User: Which surface does this nanobody cover on its target, a bacterial phosphomevalonate dehydratase small subunit-like domain-containing protein?

Target sequence: MVTRLDVRCVVSGKCSGQVIATTQSISFWGVVDPHTGTICDPRHELFGQSVSGKVLVFPEGKGSSTGSLIMLELVRRGKAPAAIVNVVTEPILATGPIVCKHFYKQEIPVVTIDRDGFAALQTGQTVTVDSDKGWITIEK

Starting nanobody: QLQLVESGGGLVQAGGSMRLSCAASRNSGIVIYGWHRQAPGKQRELVATILRGIYDYADSVKGRFTISRDNTKNTVYLQMNSLKVEDTAVYYCAAFSLALGRIYWGQGTQVTVSS

Co-folded model of the target and the binder:
Amino acid sequence: MVTRLDVRCVVSGKCSGQVIATTQSISFWGVVDPHTGTICDPRHELFGQSVSGKVLVFPEGKGSSTGSLIMLELVRRGKAPAAIVNVVTEPILATGPIVCKHFYKQEIPVVTIDRDGFAALQTGQTVTVDSDKGWITIEK
Amino acid sequence: QLQLVESGGGLVQAGGSMRLSCAASRNSGIVIYGWHRQAPGKQRELVATILRGIYDYADSVKGRFTISRDNTKNTVYLQMNSLKVEDTAVYYCAAFSLALGRIYWGQGTQVTVSS
Repeated sequence: MVTRLDVRCVVSGKCSGQVIATTQSISFWGVVDPHTGTICDPRHELFGQSVSGKVLVFPEGKGSSTGSLIMLELVRRGKAPAAIVNVVTEPILATGPIVCKHFYKQEIPVVTIDRDGFAALQTGQTVTVDSDKGWITIEK
Repeated sequence: QLQLVESGGGLVQAGGSMRLSCAASRNSGIVIYGWHRQAPGKQRELVATILRGIYDYADSVKGRFTISRDNTKNTVYLQMNSLKVEDTAVYYCAAFSLALGRIYWGQGTQVTVSS
């Protein structure tokens, strides 16, 4: 049995991975260690956890041009998330994934989801993100 | 406006060498340069990138191609050695400007490797 959640595509791609979810905003600058892919801000609820290969779910990003450099470095080191899922996706947050697609052949889908779908995504679930079909499927 | 102009292409025999240049009209916060190529009837593929002095290459060109940059001239180069017929393509320079938030592409330069 498969649960399907509707999403809107911001950056196209398809992947599967385990969810790591938070209700706190994430700024890649200052929160994610670009060398390890680990949440390095001790006040963040995900402190010490790795985003590498995860479907990273958070409500909104604090975008910055420096955050795009963090994403580029994560991709180079093989530590980037598999996908990003937001309630609100600021355009500057998508810049890193777009650049990575063109310069590293790395697809990192970025999708927006409504608050009901956001609440349904929980840390530890295995999901498939398919931005072109416009859905996330939760596996058991 | 950021413009990229490739030069240095042409005809070369297999086993030969060629150097491509890509001049950027200004340094507007460019953080990554790339060389891509598109052979007849094929999709454009990434050849080499340089990100702040860190170099990455496609497997098909490792050991034969070298990307480099000269910041004083706002120019990036692709040195191509031991050329093969399958290297025949239009070569495109690309750059991402962090300050401008955009990817810029050159018009391309033809490289033809004859056997």

Advisor: The modelled site is largely helical, formed by target residues from Ser65 to Arg76 and from Ile92 to Lys105. It mixes hydrophobic side chains, such as Leu69, Leu72, Val99 and Phe103, with polar and charged ones. All structures and binding outcomes here are computational estimates, and none has been measured. Numbering is sequential along each chain and follows no antibody scheme.

User: What does histidine in place of Ile103 do in the binder's CDR3?

Advisor: The starting design has no reliable pose, so the isoleucine's contacts are unknown. Predicted binding is reduced. The variant cannot be placed reliably either, but the position may prefer a nonpolar side chain.

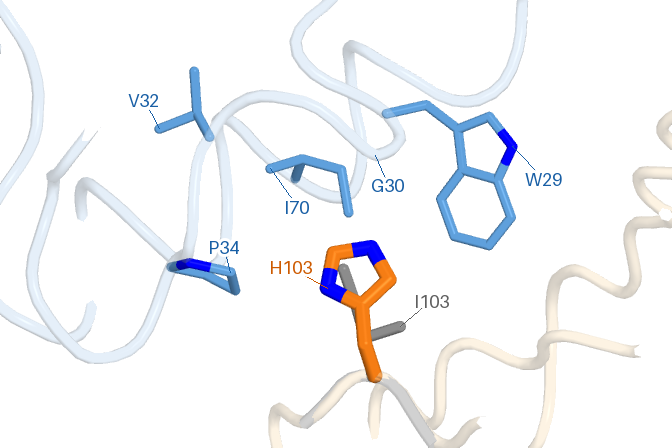
Histidine (orange) in place of Ile103 (gray), with target Trp29, Val32, Pro34 and Ile70 (blue) and the old binder laid onto the new pose. Dashes in these pictures mark polar contacts in a single prediction; the text follows the consensus of the predictions, so the two can differ.

User: And histidine in place of Leu98, in the same loop?

Advisor: The leucine's partners are equally uncertain. The calculation disfavors this swap, and there is no dependable pose to explain why.

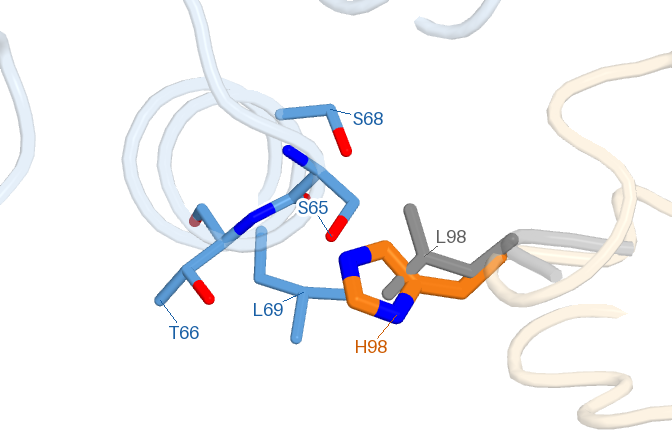
Histidine in place of Leu98, with target Ser65, Thr66, Ser68 and Leu69.

User: What about isoleucine in place of Val31, in CDR1?

Advisor: No contacts can be assigned to the valine. Predicted binding is essentially unchanged. The swap adds just one carbon, the pose stays unresolved, and the start remains the running best.

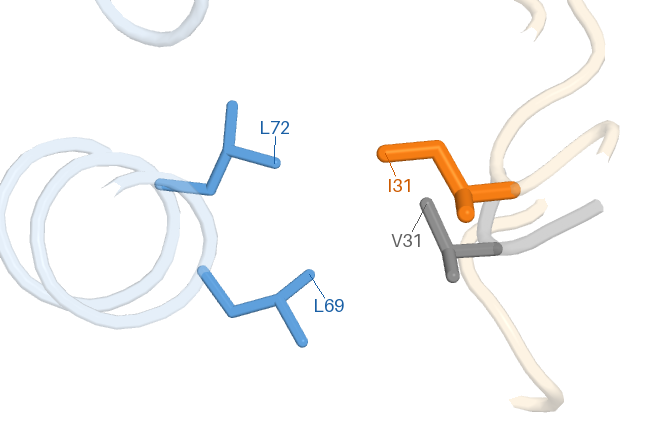
Isoleucine in place of Val31, with target Leu69 and Leu72.

User: How does methionine in place of Phe96 fare in CDR3?

Advisor: What the ring touches in the start is unclear. The swap is predicted to be deleterious. A flexible chain may be a poor substitute for a flat ring, though no trustworthy pose supports that guess.

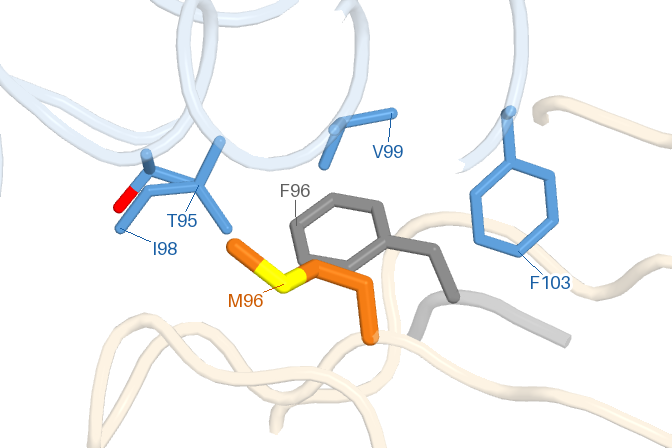
Methionine in place of Phe96, with target Thr95, Ile98, Val99 and Phe103.

User: And threonine in place of Asp56, in CDR2?

Advisor: The aspartate's contacts are also unknown. This variant is predicted to bind more weakly. It loses a negative charge, but its placement is too uncertain to say whether that is the cause.

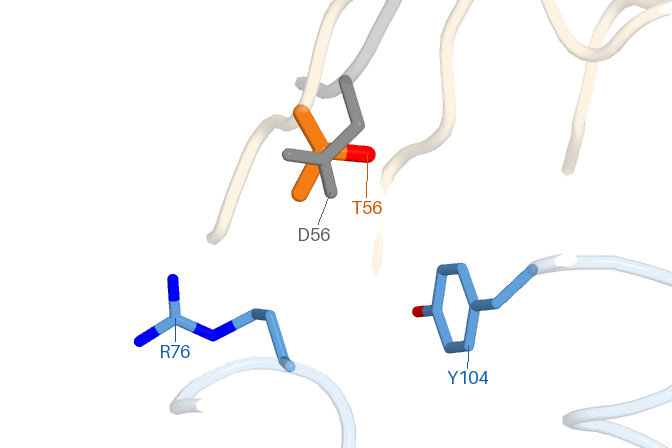
Threonine in place of Asp56, with target Arg76 and Tyr104.

User: What about histidine in place of Ile54, also in CDR2?

Advisor: The isoleucine has no assignable partners in the start. The swap brings a large predicted gain, and this variant becomes the running best. The binder now has a credible pose, with His54 lying against target Arg76 and hydrogen bonding to it. A polar ring can offer arginine both a flat face and a hydrogen bond acceptor, which isoleucine cannot, and that probably helps anchor the loop.

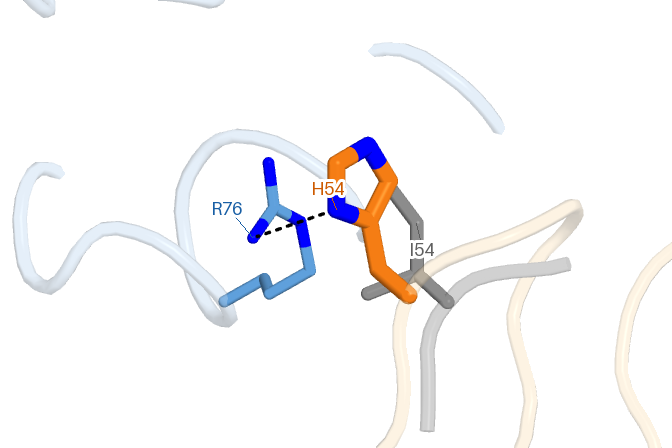
Histidine in place of Ile54, with target Arg76.

User: What happens with glutamine in place of Gly101, in CDR3?

Advisor: The glycine only grazes target Thr95. Predicted binding is improved, so Gln101 joins His54 in the running best. The glutamine rests against target Ser65 and Ile92 and hydrogen bonds to Ser68. Its side chain seems to span a gap that glycine leaves open, bringing an amide to a polar patch.

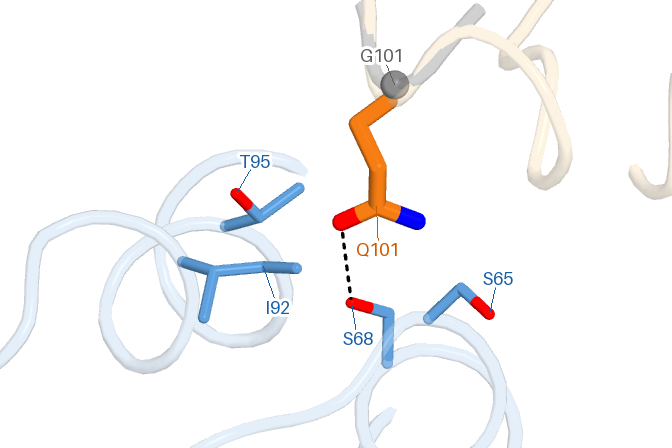
Glutamine in place of Gly101, with target Ser65, Ser68, Ile92 and Thr95.

User: And phenylalanine in place of the binder's Ile103?

Advisor: In the running best, this isoleucine nestles against target Val99, His102 and Phe103. The predicted loss is large. The variant has no reliable pose, perhaps because the rigid ring is too bulky for the space. Hydrophobicity alone appears insufficient here.

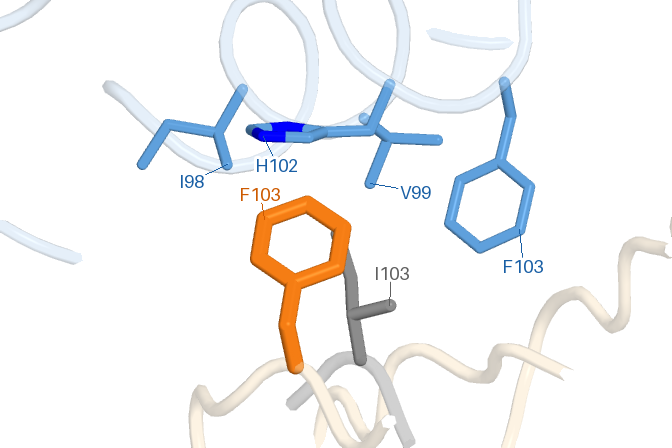
Phenylalanine in place of Ile103, with target Ile98, Val99, His102 and Phe103.

User: How about threonine in place of the binder's Phe96?

Advisor: The ring now touches target Ser68, Leu72, Thr95, Val99 and Phe103, bridging both stretches of the site. Threonine is strongly disfavored by the calculation. It reaches only target Val99, while binder Ile32 loses target Leu72 and binder Gln101 loses target Ser65 and Ser68. Together with the methionine result, this suggests that a broad aromatic ring fills the center and steadies the contacts around it.

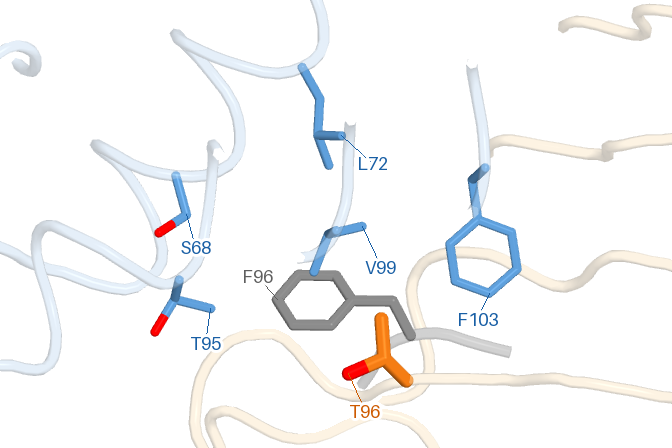
Threonine in place of Phe96, with target Ser68, Leu72, Thr95, Val99 and Phe103.

User: What does leucine in place of Ala95 do, next door in CDR3?

Advisor: The alanine makes only glancing contact with target Phe103. Predicted binding is reduced. Leucine engages that ring no better, binder Phe96 loses its packing against it, and binder His36 loses a hydrogen bond to the backbone of target His102. The extra bulk probably displaces its neighbors.

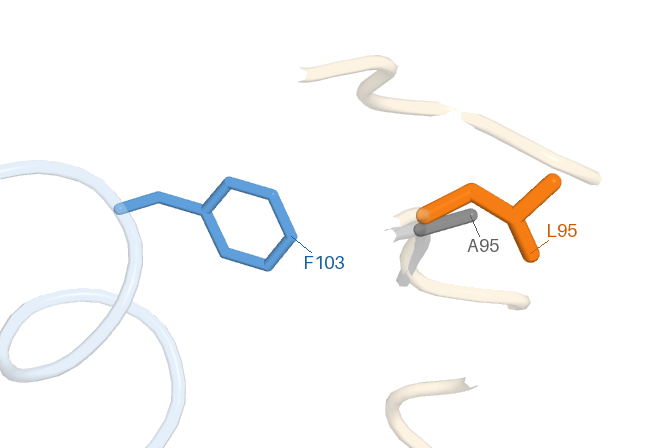
Leucine in place of Ala95, with target Phe103.

User: And tyrosine in place of Arg52, in CDR2?

Advisor: The arginine just brushes target Leu69. This variant is predicted to bind far more weakly. Tyrosine does pack against Leu69, but binder Ile32 loses contact with target Leu72. The binder may shift to accommodate the ring, although these contacts hardly explain so large a drop.

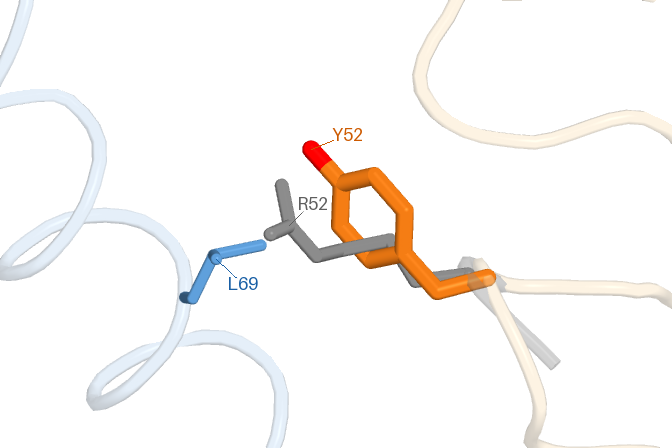
Tyrosine in place of Arg52, with target Leu69 and the old binder laid onto the new pose.

User: What about lysine in place of Ala94, at the base of CDR3?

Advisor: The alanine's methyl group sits against target Phe103. The swap is predicted to be strongly deleterious. No dependable pose remains, plausibly because a long, charged side chain fits badly into a tight hydrophobic spot.

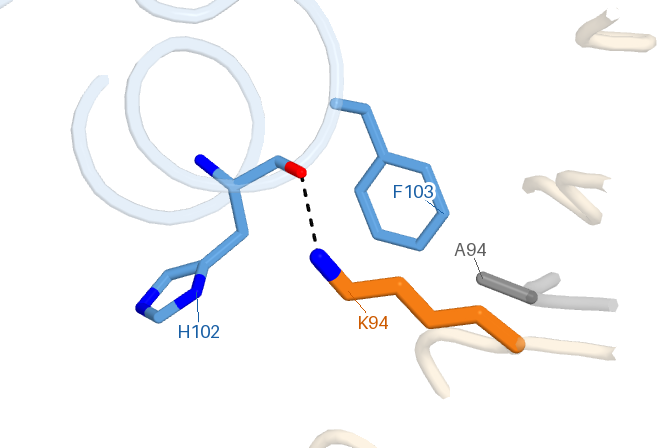
Lysine in place of Ala94, with target His102 and Phe103.

User: How does aspartate in place of the binder's Leu98 fare?

Advisor: The leucine lies against target Ser65 and Leu69. The swap is predicted to be neutral and is not carried forward. Aspartate keeps both contacts and hydrogen bonds to target Ser68, while binder Gln101 loses its own bond to that serine. Binder Val31 also picks up target Leu69. Trading one hydrogen bond for another may leave little net change.

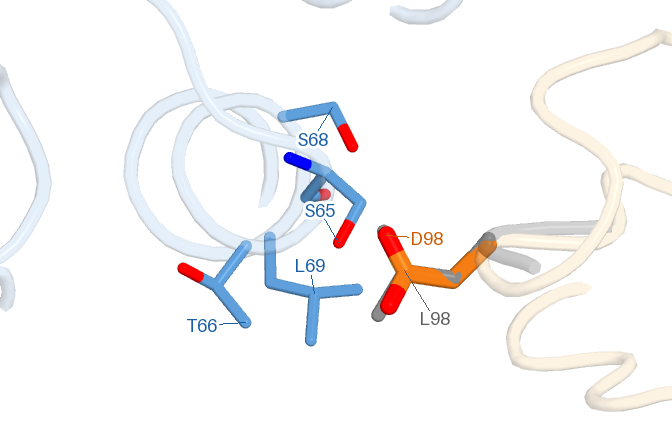
Aspartate in place of Leu98, with target Ser65, Thr66, Ser68 and Leu69.

User: And tyrosine in place of Ile32, in CDR1?

Advisor: The isoleucine tucks against target Leu72, Phe103 and Tyr104. Predicted binding is sharply reduced. The variant cannot be placed with confidence, and a likely reason is that tyrosine overfills this hydrophobic cluster.

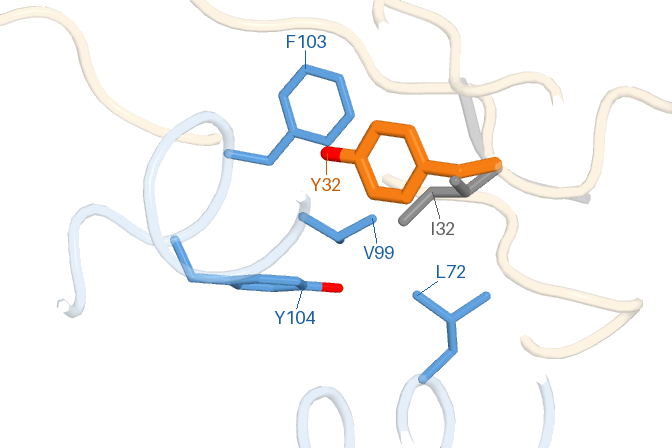
Tyrosine in place of Ile32, with target Leu72, Val99, Phe103 and Tyr104.

User: What about phenylalanine in place of Leu51, in CDR2?

Advisor: The leucine packs only against target Leu72. The variant is predicted to bind more tightly and becomes the running best, keeping His54 and Gln101. The ring retains target Leu72 and also reaches Leu69, Glu73, Arg76 and Tyr104. There seems to be spare room here, which a wider hydrophobic side chain can fill.

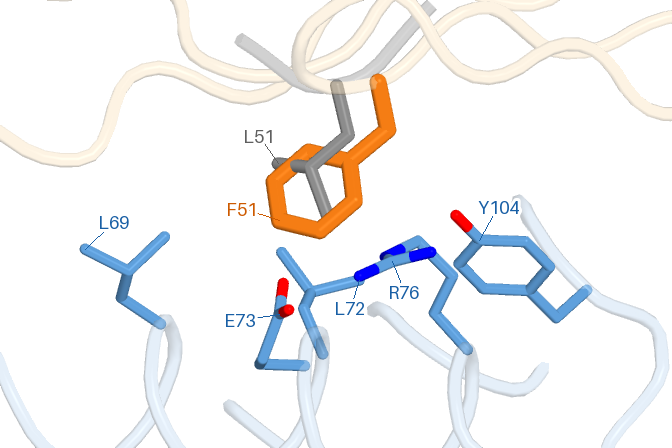
Phenylalanine in place of Leu51, with target Leu69, Leu72, Glu73, Arg76 and Tyr104.

User: With Phe51 in the binder, what does tyrosine in place of Arg52 do?

Advisor: The arginine now rests on target Leu69 and forms a salt bridge with Glu73. The result is a large predicted loss. Tyrosine keeps the leucine contact but gives up the salt bridge, and binder Trp105 comes away from target His102. Positive charge probably matters, though tyrosine is also disfavored in the earlier design without that bridge, so its shape may contribute too.

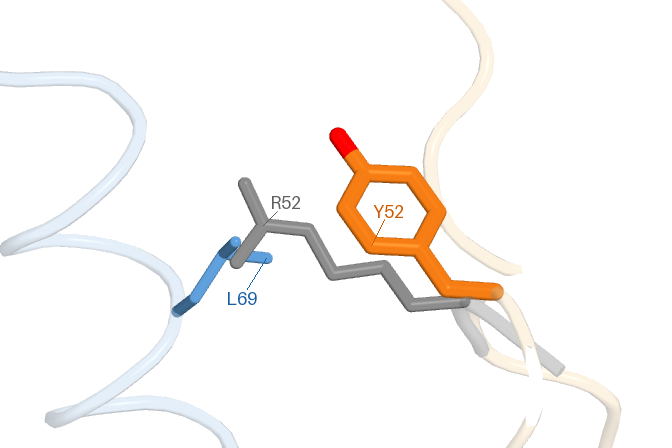
Tyrosine in place of Arg52, with target Leu69 and the old binder laid onto the new pose.

User: How about leucine in place of the binder's Ile32?

Advisor: The isoleucine still contacts target Leu72, Phe103 and Tyr104. The calculation disfavors the swap. Leucine holds both aromatic partners but loses Leu72. Binder His36 and Thr49 lose their hydrogen bonds to the target backbone, and Thr49 also leaves target Tyr104. New contacts from binder Leu98 to target Ser65, and from binder Gln101 to target Thr95, apparently do not compensate. Since leucine and isoleucine are isomers, the position of the branch seems to matter.

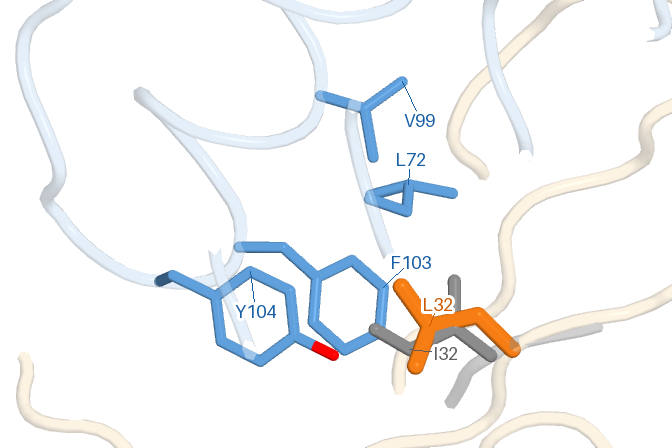
Leucine in place of Ile32, with target Leu72, Val99, Phe103 and Tyr104.

User: And asparagine in place of the binder's Ile103?

Advisor: The isoleucine remains against target Val99, His102 and Phe103. Predicted binding is greatly reduced, and no reliable pose emerges. A polar amide probably suits this patch poorly. With histidine and phenylalanine also disfavored, the position appears to need a compact aliphatic side chain.

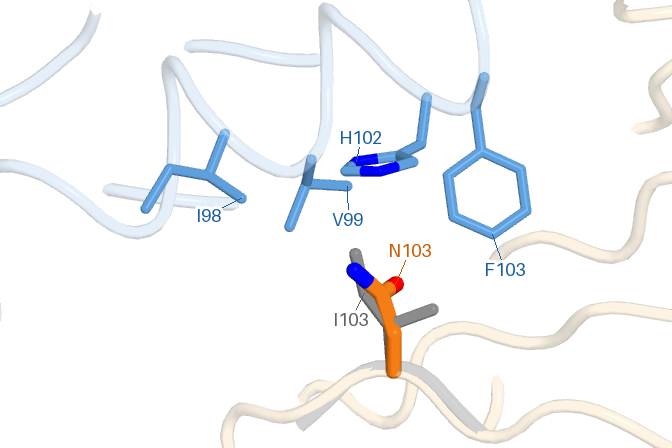
Asparagine in place of Ile103, laid onto the earlier design's pose, with target Ile98, Val99, His102 and Phe103.

User: Which variant ranks highest overall?

Advisor: The one with phenylalanine in place of Leu51, histidine in place of Ile54 and glutamine in place of Gly101. It has a confidently modelled interface and is predicted to bind far more tightly than the start.

Its sequence is: QLQLVESGGGLVQAGGSMRLSCAASRNSGIVIYGWHRQAPGKQRELVATIFRGHYDYADSVKGRFTISRDNTKNTVYLQMNSLKVEDTAVYYCAAFSLALQRIYWGQGTQVTVSS

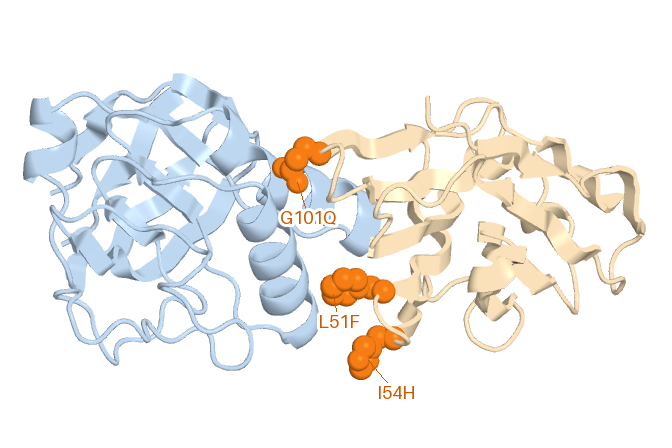
The whole final complex, with the target pale blue, the binder pale orange and the side chains that differ from the start as orange spheres.

User: So what does this target want from a binder?

Advisor: The predictions favor a closely fitted hydrophobic center over target Leu72, Val99, Phe103 and Tyr104. On the binder, that means aromatic rings at 51 and 96, isoleucines at 32 and 103, and small alanines at 94 and 95.

Around that center they favor matched polar partners: binder His54 for target Arg76, binder Arg52 for target Glu73, and binder Gln101 for target Ser68 and the Ser65 backbone. Binder His36 and Thr49 hydrogen bond to the target backbone at His102 and Phe103, and framework Leu46 and Trp105 add packing, though no swap tests these directly.

The calculations tolerate isoleucine at binder position 31 and aspartate at 98. They advise against extra bulk at 32, 94, 95 or 103, polar groups at 103, altered branching at 32, losing the ring at 96, and tyrosine at 52. Threonine at 56 and histidine at 98 are also disfavored, although that evidence comes only from the start, whose pose is uncertain.